# Nanobody variants against a Planctomycetota iron-sulfur protein

The target is an iron-sulfur protein from Planctomycetota, or possibly one domain of it.

Target sequence: MLKKKFIKSKCVTCKQCMIECAVRHSSSRNLYDAFTENPKSQYRLQVSIRKDHPYMTVCQNCAKPKCMASCEYGAITKYEDGNVVIDTAKCVGCWECVSACPFGAITKNTELKYAFNCDDCKGFDTMACVEACKTGALVYV

Starting nanobody, numbered sequentially along the chain: QLQLVESGGGLVQAGGSMRLSCAASRNIENIAFGWHRQAPGKQRELVAKIAPKGMDYADSVKGRFTISRDNTKNTVYLQMNSLKVEDTAVYYCAALQNIPYYAYWGQGTQVTVSS

A model of the two together, with the target as the first chain:
């Protein structure tokens, strides 16, 4: 089964993966409008620094998702393709799934009160984060 | 395209009640809705949210406000009881489309609570 792999020794913390993720998931699909449209696009993975090393936080599509178990509103589904999907139209914004994720990989939109995660760029041929990474630190294997 | 029209605002004395309505231009059965408010000089804040299986409220209005929906009338309501002067604001209805990800907003209705 193919998954995103982060090779931290190759990461230069440029964060282009985060920017292109947000652009891909915006309604406008362009950099100029992605962060000004409504709702503003947000990235679904994060590269940060921990103990002087780059660290990537992203949904792991768990076999037994703790986020799904915590949701009382049926908003989170594990699909047959292995993806864990949060339906924002069913979400009330209680943040139980955010607290339940052991990886901290669920993102909040606090203005409109919904949660979301990485969807592996469902509906596209490639992952925006993998394409954006020019050092080979982020690969799909 | 989804159009939202709020109504029911106006002037009310503190301790009073008021019901706001948000009429939608199409079927709302599987759409999440929120009531937001913006007081002068403050950021817009979510007051109440309703989804098919539940609702949630801001702490400042919990126990006083009730969000509800009537799918046969394509309308979402906000029942506001025990109103306080600090509830004075323009109230907006918003709807979320899941994919593509987009929010629709009404034009707002003024609620003024006098002492």
């Amino acid at each position: 089964m193919l998954k995103k792999k982060f090779i931290k020794s190759k990461c230069v913390t440029c964060k282009q993966c985060m920017i292109e993720c947000a652009v891909r998931h915006s309604s406008s699909r362009n950099l100029y409008d992605a962060f000004t449209e409504n709702p503003k696009s947000q990235y679904r993975l994060q590269v940060s620094i921990r103990k002087d090393h780059p660290y990537m936080t992203v949904c792991q599509n768990c076999a037994k998702p703790k986020c799904m178990a915590s949701c009382e509103y049926g908003a989170i589904t594990k699909y047959e393709d292995g993806n864990v999907v949060i339906d924002t139209a069913k979400c009330v914004g209680c943040w139980e799934c955010v607290s339940a994720c052991p990886f901290g990989a669920i993102t909040k939109n606090t203005e409109l009160k919904y949660a979301f995660n990485c969807d592996d760029c469902k509906g596209f041929d490639t992952m925006a984060c993998v394409e954006a990474c020019k050092t080979g630190a982020l690969v799909y294997v | 395209q989804l159009q939202l029209v709020e109504s029911g605002g106006g002037l009310v004395q503190a301790g009073g009640s008021m019901r706001l309505s948000c009429a939608a231009s199409r079927n709302i059965e599987n759409i999440a809705f929120g009531w937001h408010r913006q007081a002068p000089g403050k950021q817009r804040e979510l007051v109440a949210k309703i989804a098919p299986k539940g609702m949630d409220y801001a702490d400042s209005v919990k126990g006083r406000f009730t969000i509800s929906r009537d799918n046969t009338k394509n309308t979402v309501y906000l029942q506001m009881n025990s109103l306080k002067v600090e509830d004075t604001a323009v109230y907006y209805c918003a709807a979320l489309q899941n994919i593509p990800y987009y929010a629709y907003w009404g034009q707002g209705t003024q609620v003024t609570v006098s002492s």

All structures and outcomes here are computed predictions, and none has been tested in the laboratory.

## K49W

Replacing the binder's framework residue K49 with tryptophan is predicted to be strongly deleterious, so the starting design remains the parent. The lysine hydrogen-bonds to the target backbone at C91, L112 and K113 and rests against V92, whereas the mutant cannot be placed reliably on the target. A rigid indole probably cannot fit or donate hydrogen bonds as the slender lysine does.

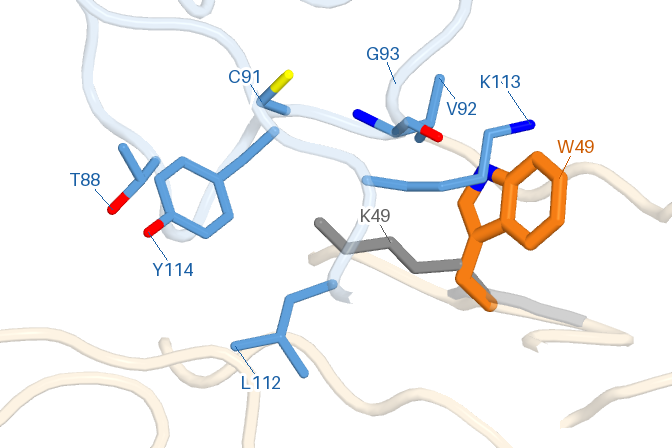
K49W laid onto the parent's pose, with the old side chain gray, the new one orange, and target residues including C91, L112 and K113 blue. In every panel, a dashed line is a polar contact in that particular model; the text follows the consensus of the predictions, so the two can differ.

## P52R

P52R, in CDR2, is expected to hurt badly and is dropped. The proline only grazes the target's A89 and K90, yet arginine leaves the complex without a dependable pose. A long, positive side chain may be unwelcome beside K90.

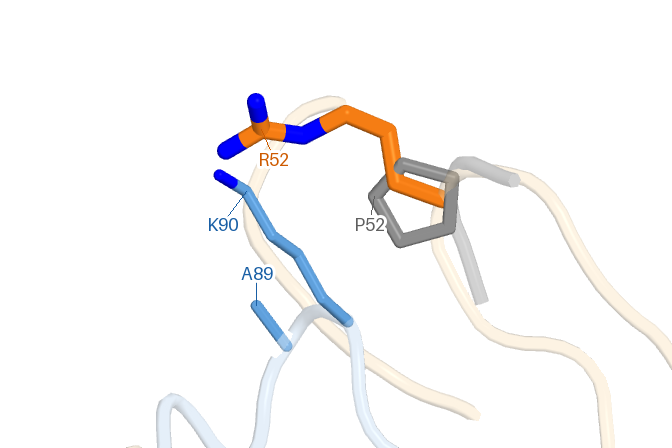
P52R beside target residues A89 and K90.

## N98D

The CDR3 mutation N98D is predicted to be neutral, and the parent keeps asparagine. Both residues hydrogen-bond to the side chain and backbone of the target's T88. Aspartate gives up the hydrogen bond to the target's D87 and puts a like charge near it, which suggests that the D87 interaction matters little.

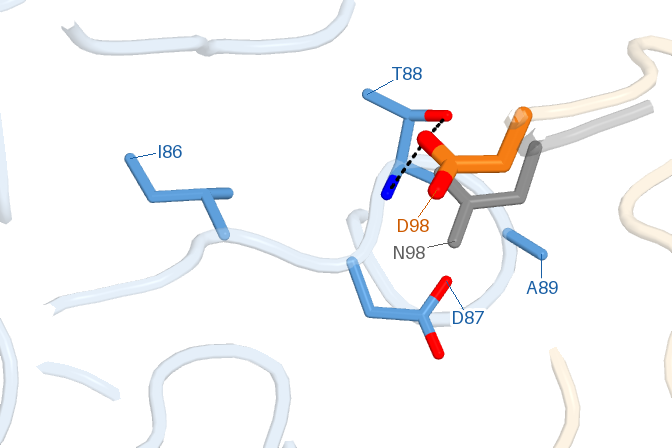
N98D with target residues I86, D87, T88 and A89.

## G54K

A strongly deleterious effect is predicted for G54K in CDR2, which is not kept. The glycine lies at the fringe of the target's Y73 and V92, and with lysine no convincing complex forms. There may be no room for a side chain, or the loop may need glycine's backbone flexibility.

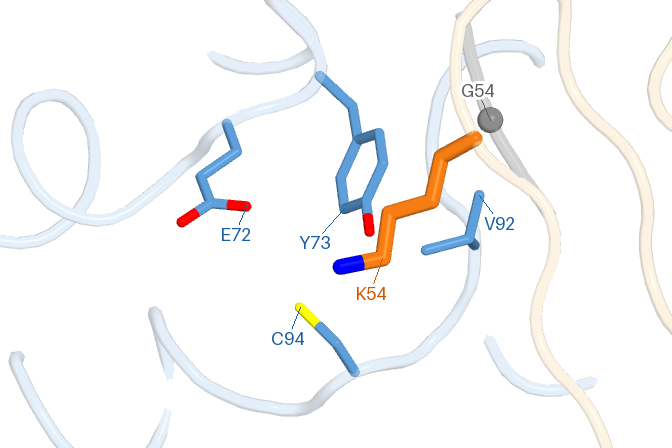
G54K laid onto the parent's pose, near target residues Y73 and V92.

## A51W

A51W, also in CDR2, is expected to hurt severely, leaving the parent unchanged. The alanine's methyl group sits against the target's K90, while the tryptophan design has no well-defined binding mode. The space is probably too tight for the ring.

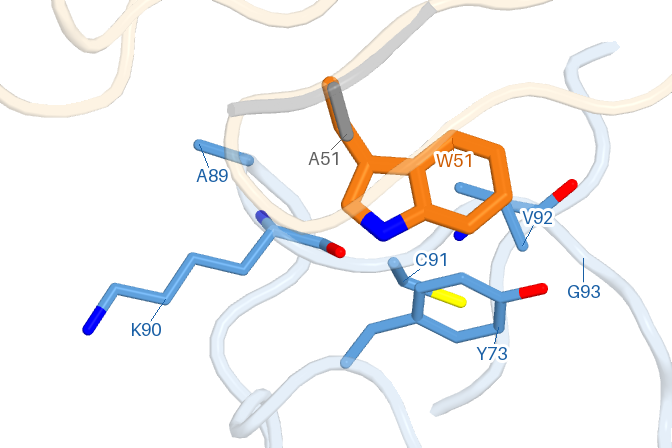
A51W laid onto the parent's pose, with target residues Y73 and A89 through G93.

## I31Y

I31Y, in CDR1, is expected to help, and this design becomes the parent. Tyrosine, like isoleucine, only brushes the target's A89, and elsewhere the binder's N98 loses its hydrogen bond to the target's D87. These contacts do not explain the gain.

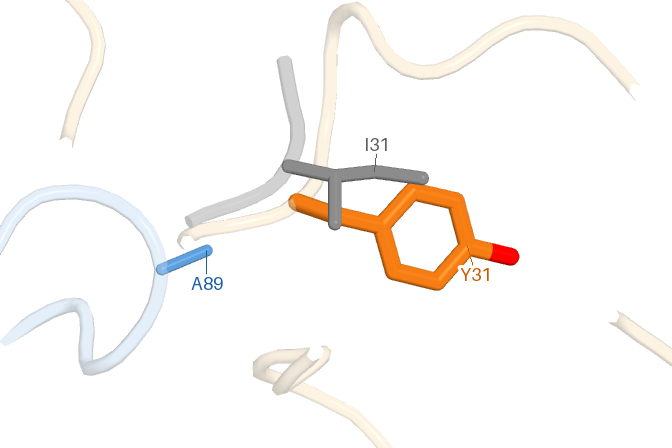
I31Y next to target residue A89.

## A103L

The CDR3 mutation A103L is predicted to be beneficial and is carried forward. Alanine hardly reaches the target's P39 and L112; leucine packs against both, and its backbone hydrogen-bonds to the target's S27. The longer side chain plausibly covers a hydrophobic patch that alanine leaves open.

Other contacts shift too. The binder's N98 trades packing on the target's D87 for T88 and hydrogen-bonds to the I86 backbone. Binder I99 meets target V85, while binder D56 leaves target V92.

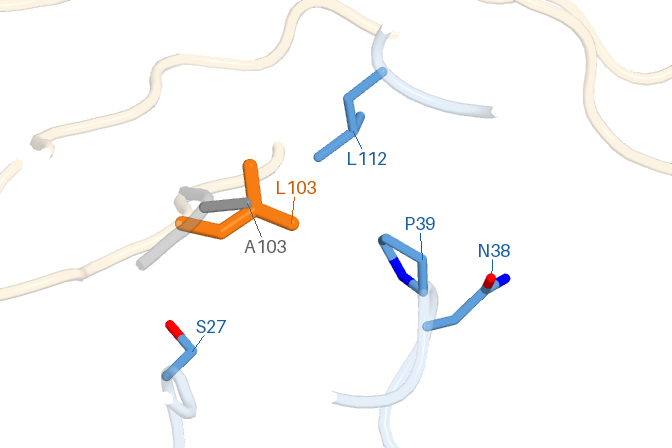
A103L, with the old binder laid onto the new pose, among target residues S27, N38, P39 and L112.

## P100S

P100S is expected to hurt greatly, so proline stays in CDR3. Its ring lies against the target's F124, whereas serine finds no lasting partner. The recently gained contacts of binder N98 and I99 disappear, although framework L46 and K49 pick up packing on the target's L112 and K113, respectively. Proline probably supplies both a nonpolar surface and a restraint on the loop's shape.

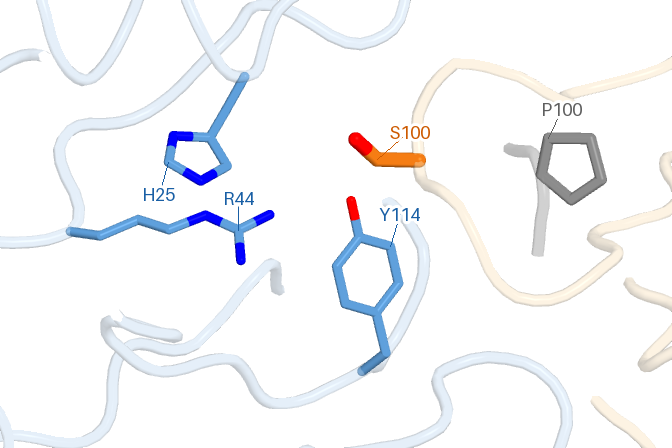
P100S, with the old binder laid onto the new pose, and target residues H25, R44 and Y114.

## K49R

K49R is predicted to be highly deleterious and is rejected. Arginine keeps the hydrogen bond to the target's C91 backbone and the packing on Y114, but loses the bonds to the L112 and K113 backbone. Binder Y101 also comes away from target S27. Positive charge alone seems insufficient: lysine's compact ammonium group likely suits these backbone carbonyls better than a broad, flat guanidinium.

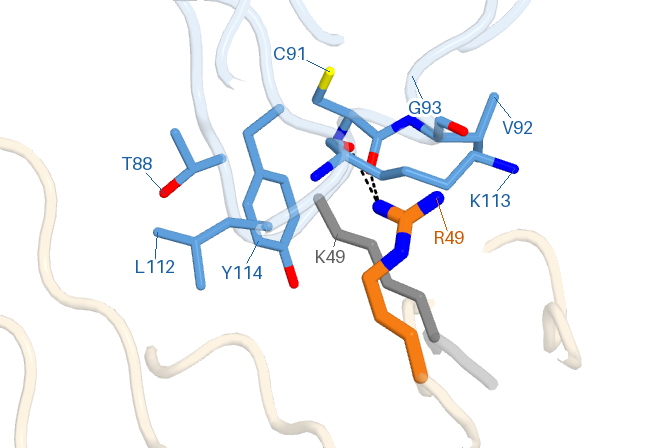
K49R with target residues including C91, L112, K113 and Y114.

## A51W with I31Y and A103L present

On the current parent, A51W is again expected to hurt severely and is discarded. Alanine still rests on the target's K90, and tryptophan again gives no trustworthy pose. The mutations kept so far do not appear to make room for it.

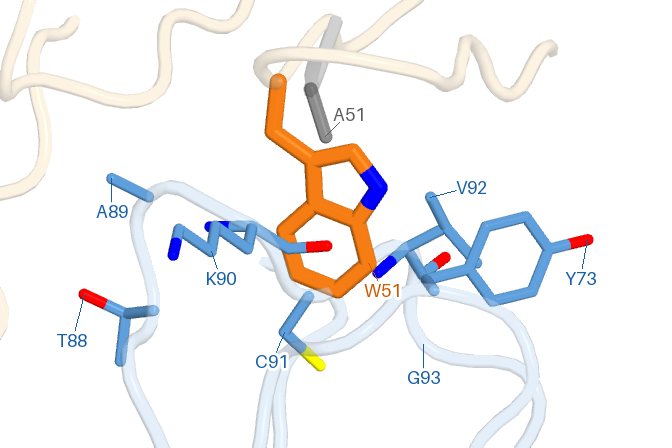
A51W laid onto the current parent's pose, with target residues Y73 and T88 through G93.

## A51E

A51E is predicted to be strongly deleterious, and alanine is retained. Glutamate could in principle pair with the target's K90, which alanine touches, but the design does not settle on the target. Together with A51W, this suggests that the position needs a small residue.

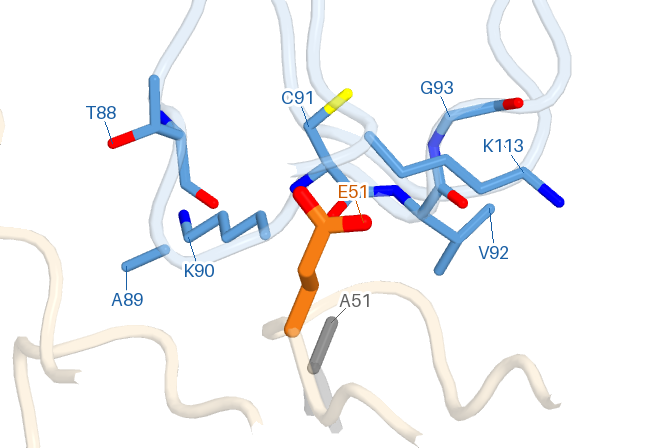
A51E laid onto the parent's pose, near target residues including K90 and K113.

## P52H

A beneficial effect is predicted for P52H, which joins the parent. Proline by now packs against the target's K90. Histidine keeps that contact, adds packing on A89 and forms a main-chain hydrogen bond with the A89 backbone, while binder K53 loses contact with target Y73.

Replacing proline frees a backbone NH, which may permit the new bond. Arginine would free it too, so histidine's compact, mostly uncharged ring may also matter, although P52R has a different parent.

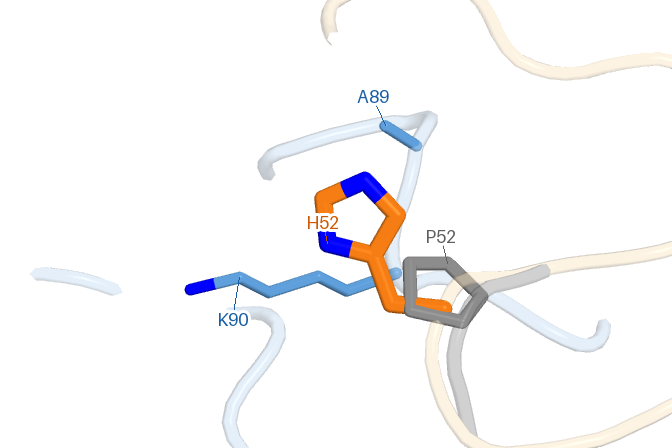
P52H beside target residues A89 and K90.

## Y102A

Trimming CDR3 with Y102A is expected to hurt, and the tyrosine stays. It lies against the target's R29, while alanine makes no consistent contact. Aromatic rings pair well with arginine, and losing that surface is the likely cost.

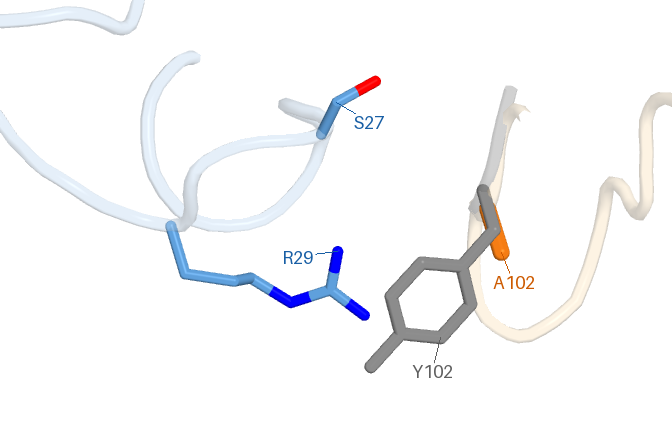
Y102A with target residues S27 and R29.

## F33M

F33M, in CDR1, is expected to help and is adopted into the parent. Both side chains make only marginal contact with the target's Y114, so the interface offers no clear reason for the improvement.

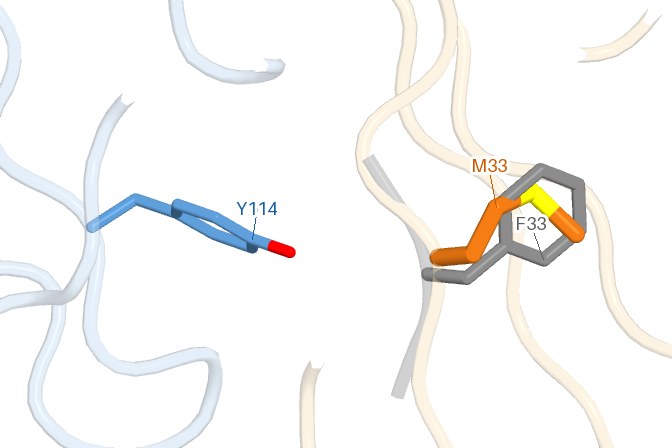
F33M near target residue Y114.

## Y101Q

The CDR3 mutation Y101Q is predicted to be highly deleterious and is not carried forward. Tyrosine packs against the target's H25, S26 and F116. Glutamine keeps the hydrogen bond from its own backbone to target R29, but exchanges the packing for hydrogen bonds to the target's R44 and H25 backbone.

Binder N98 meanwhile loses target R44 and F116, and binder I99 loses target D119. New contacts from binder K53 to target Y73 and binder P100 to target G123 do not compensate. The ring probably helps seat the whole loop, and glutamine may compete with N98 for the target's R44.

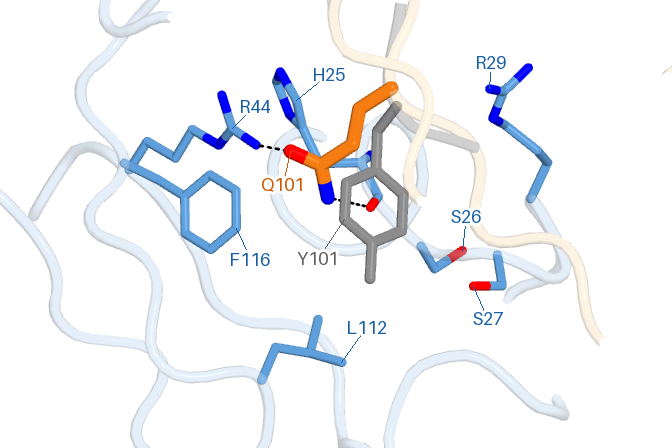
Y101Q among target residues including H25, S26, R29, R44 and F116.

## I99T

I99T is expected to hurt, so the parent stands. In CDR3, isoleucine spans the target's D119 and K122, whereas threonine reaches only K122. Binder K49 gains a hydrogen bond to the target's V92 backbone, but this does not offset the loss. Nonpolar bulk appears useful here even against charged residues.

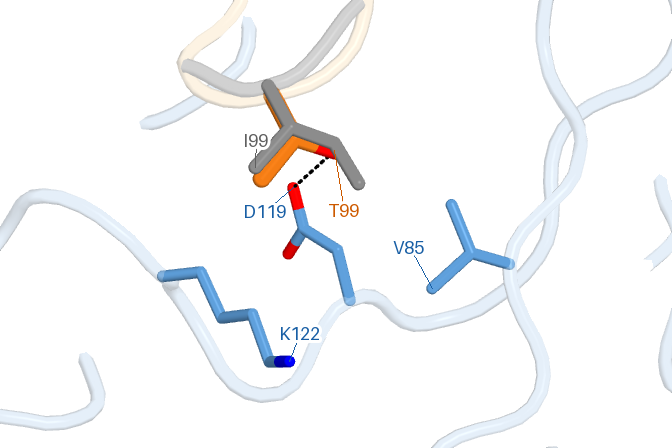
I99T with target residues V85, D119 and K122.

## I31Y, F33M, P52H and A103L together

The best design in the series carries these four mutations. Together they are predicted to be strongly beneficial relative to the start, and the interface is modelled with confidence.

Final sequence: QLQLVESGGGLVQAGGSMRLSCAASRNIENYAMGWHRQAPGKQRELVAKIAHKGMDYADSVKGRFTISRDNTKNTVYLQMNSLKVEDTAVYYCAALQNIPYYLYWGQGTQVTVSS

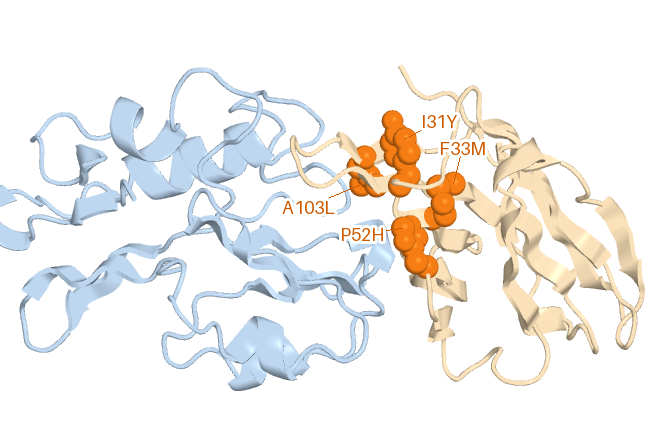
The final complex, with the target pale blue, the binder pale orange, and the side chains from I31Y, F33M, P52H and A103L as orange spheres.

The predictions favor a binder that holds the target's A89 to V92 segment and K113 with CDR2 and the adjoining framework. That means lysine at binder position 49 for hydrogen bonds to the target backbone, small residues at 51 and 54, and histidine at 52 against A89 and K90. Binder D56 forms a salt bridge with target K113, and binder L96 packs on target T88, Y114 and F116, though no design tests either.

In CDR3, the predictions favor nonpolar and aromatic packing: I99 on the target's D119 and K122, P100 on its F124, Y101 on its H25, S26 and F116, and L103 on its P39 and L112. Binder position 102 prefers tyrosine to alanine, and 98 accepts asparagine or aspartate, at least in the starting design. Y31 and M33 are favored in CDR1 without an evident contact to account for them.

The changes to avoid in the binder are tryptophan or arginine at 49, large or charged side chains at 51 and 54, arginine at 52, and smaller or more polar replacements from 99 to 102.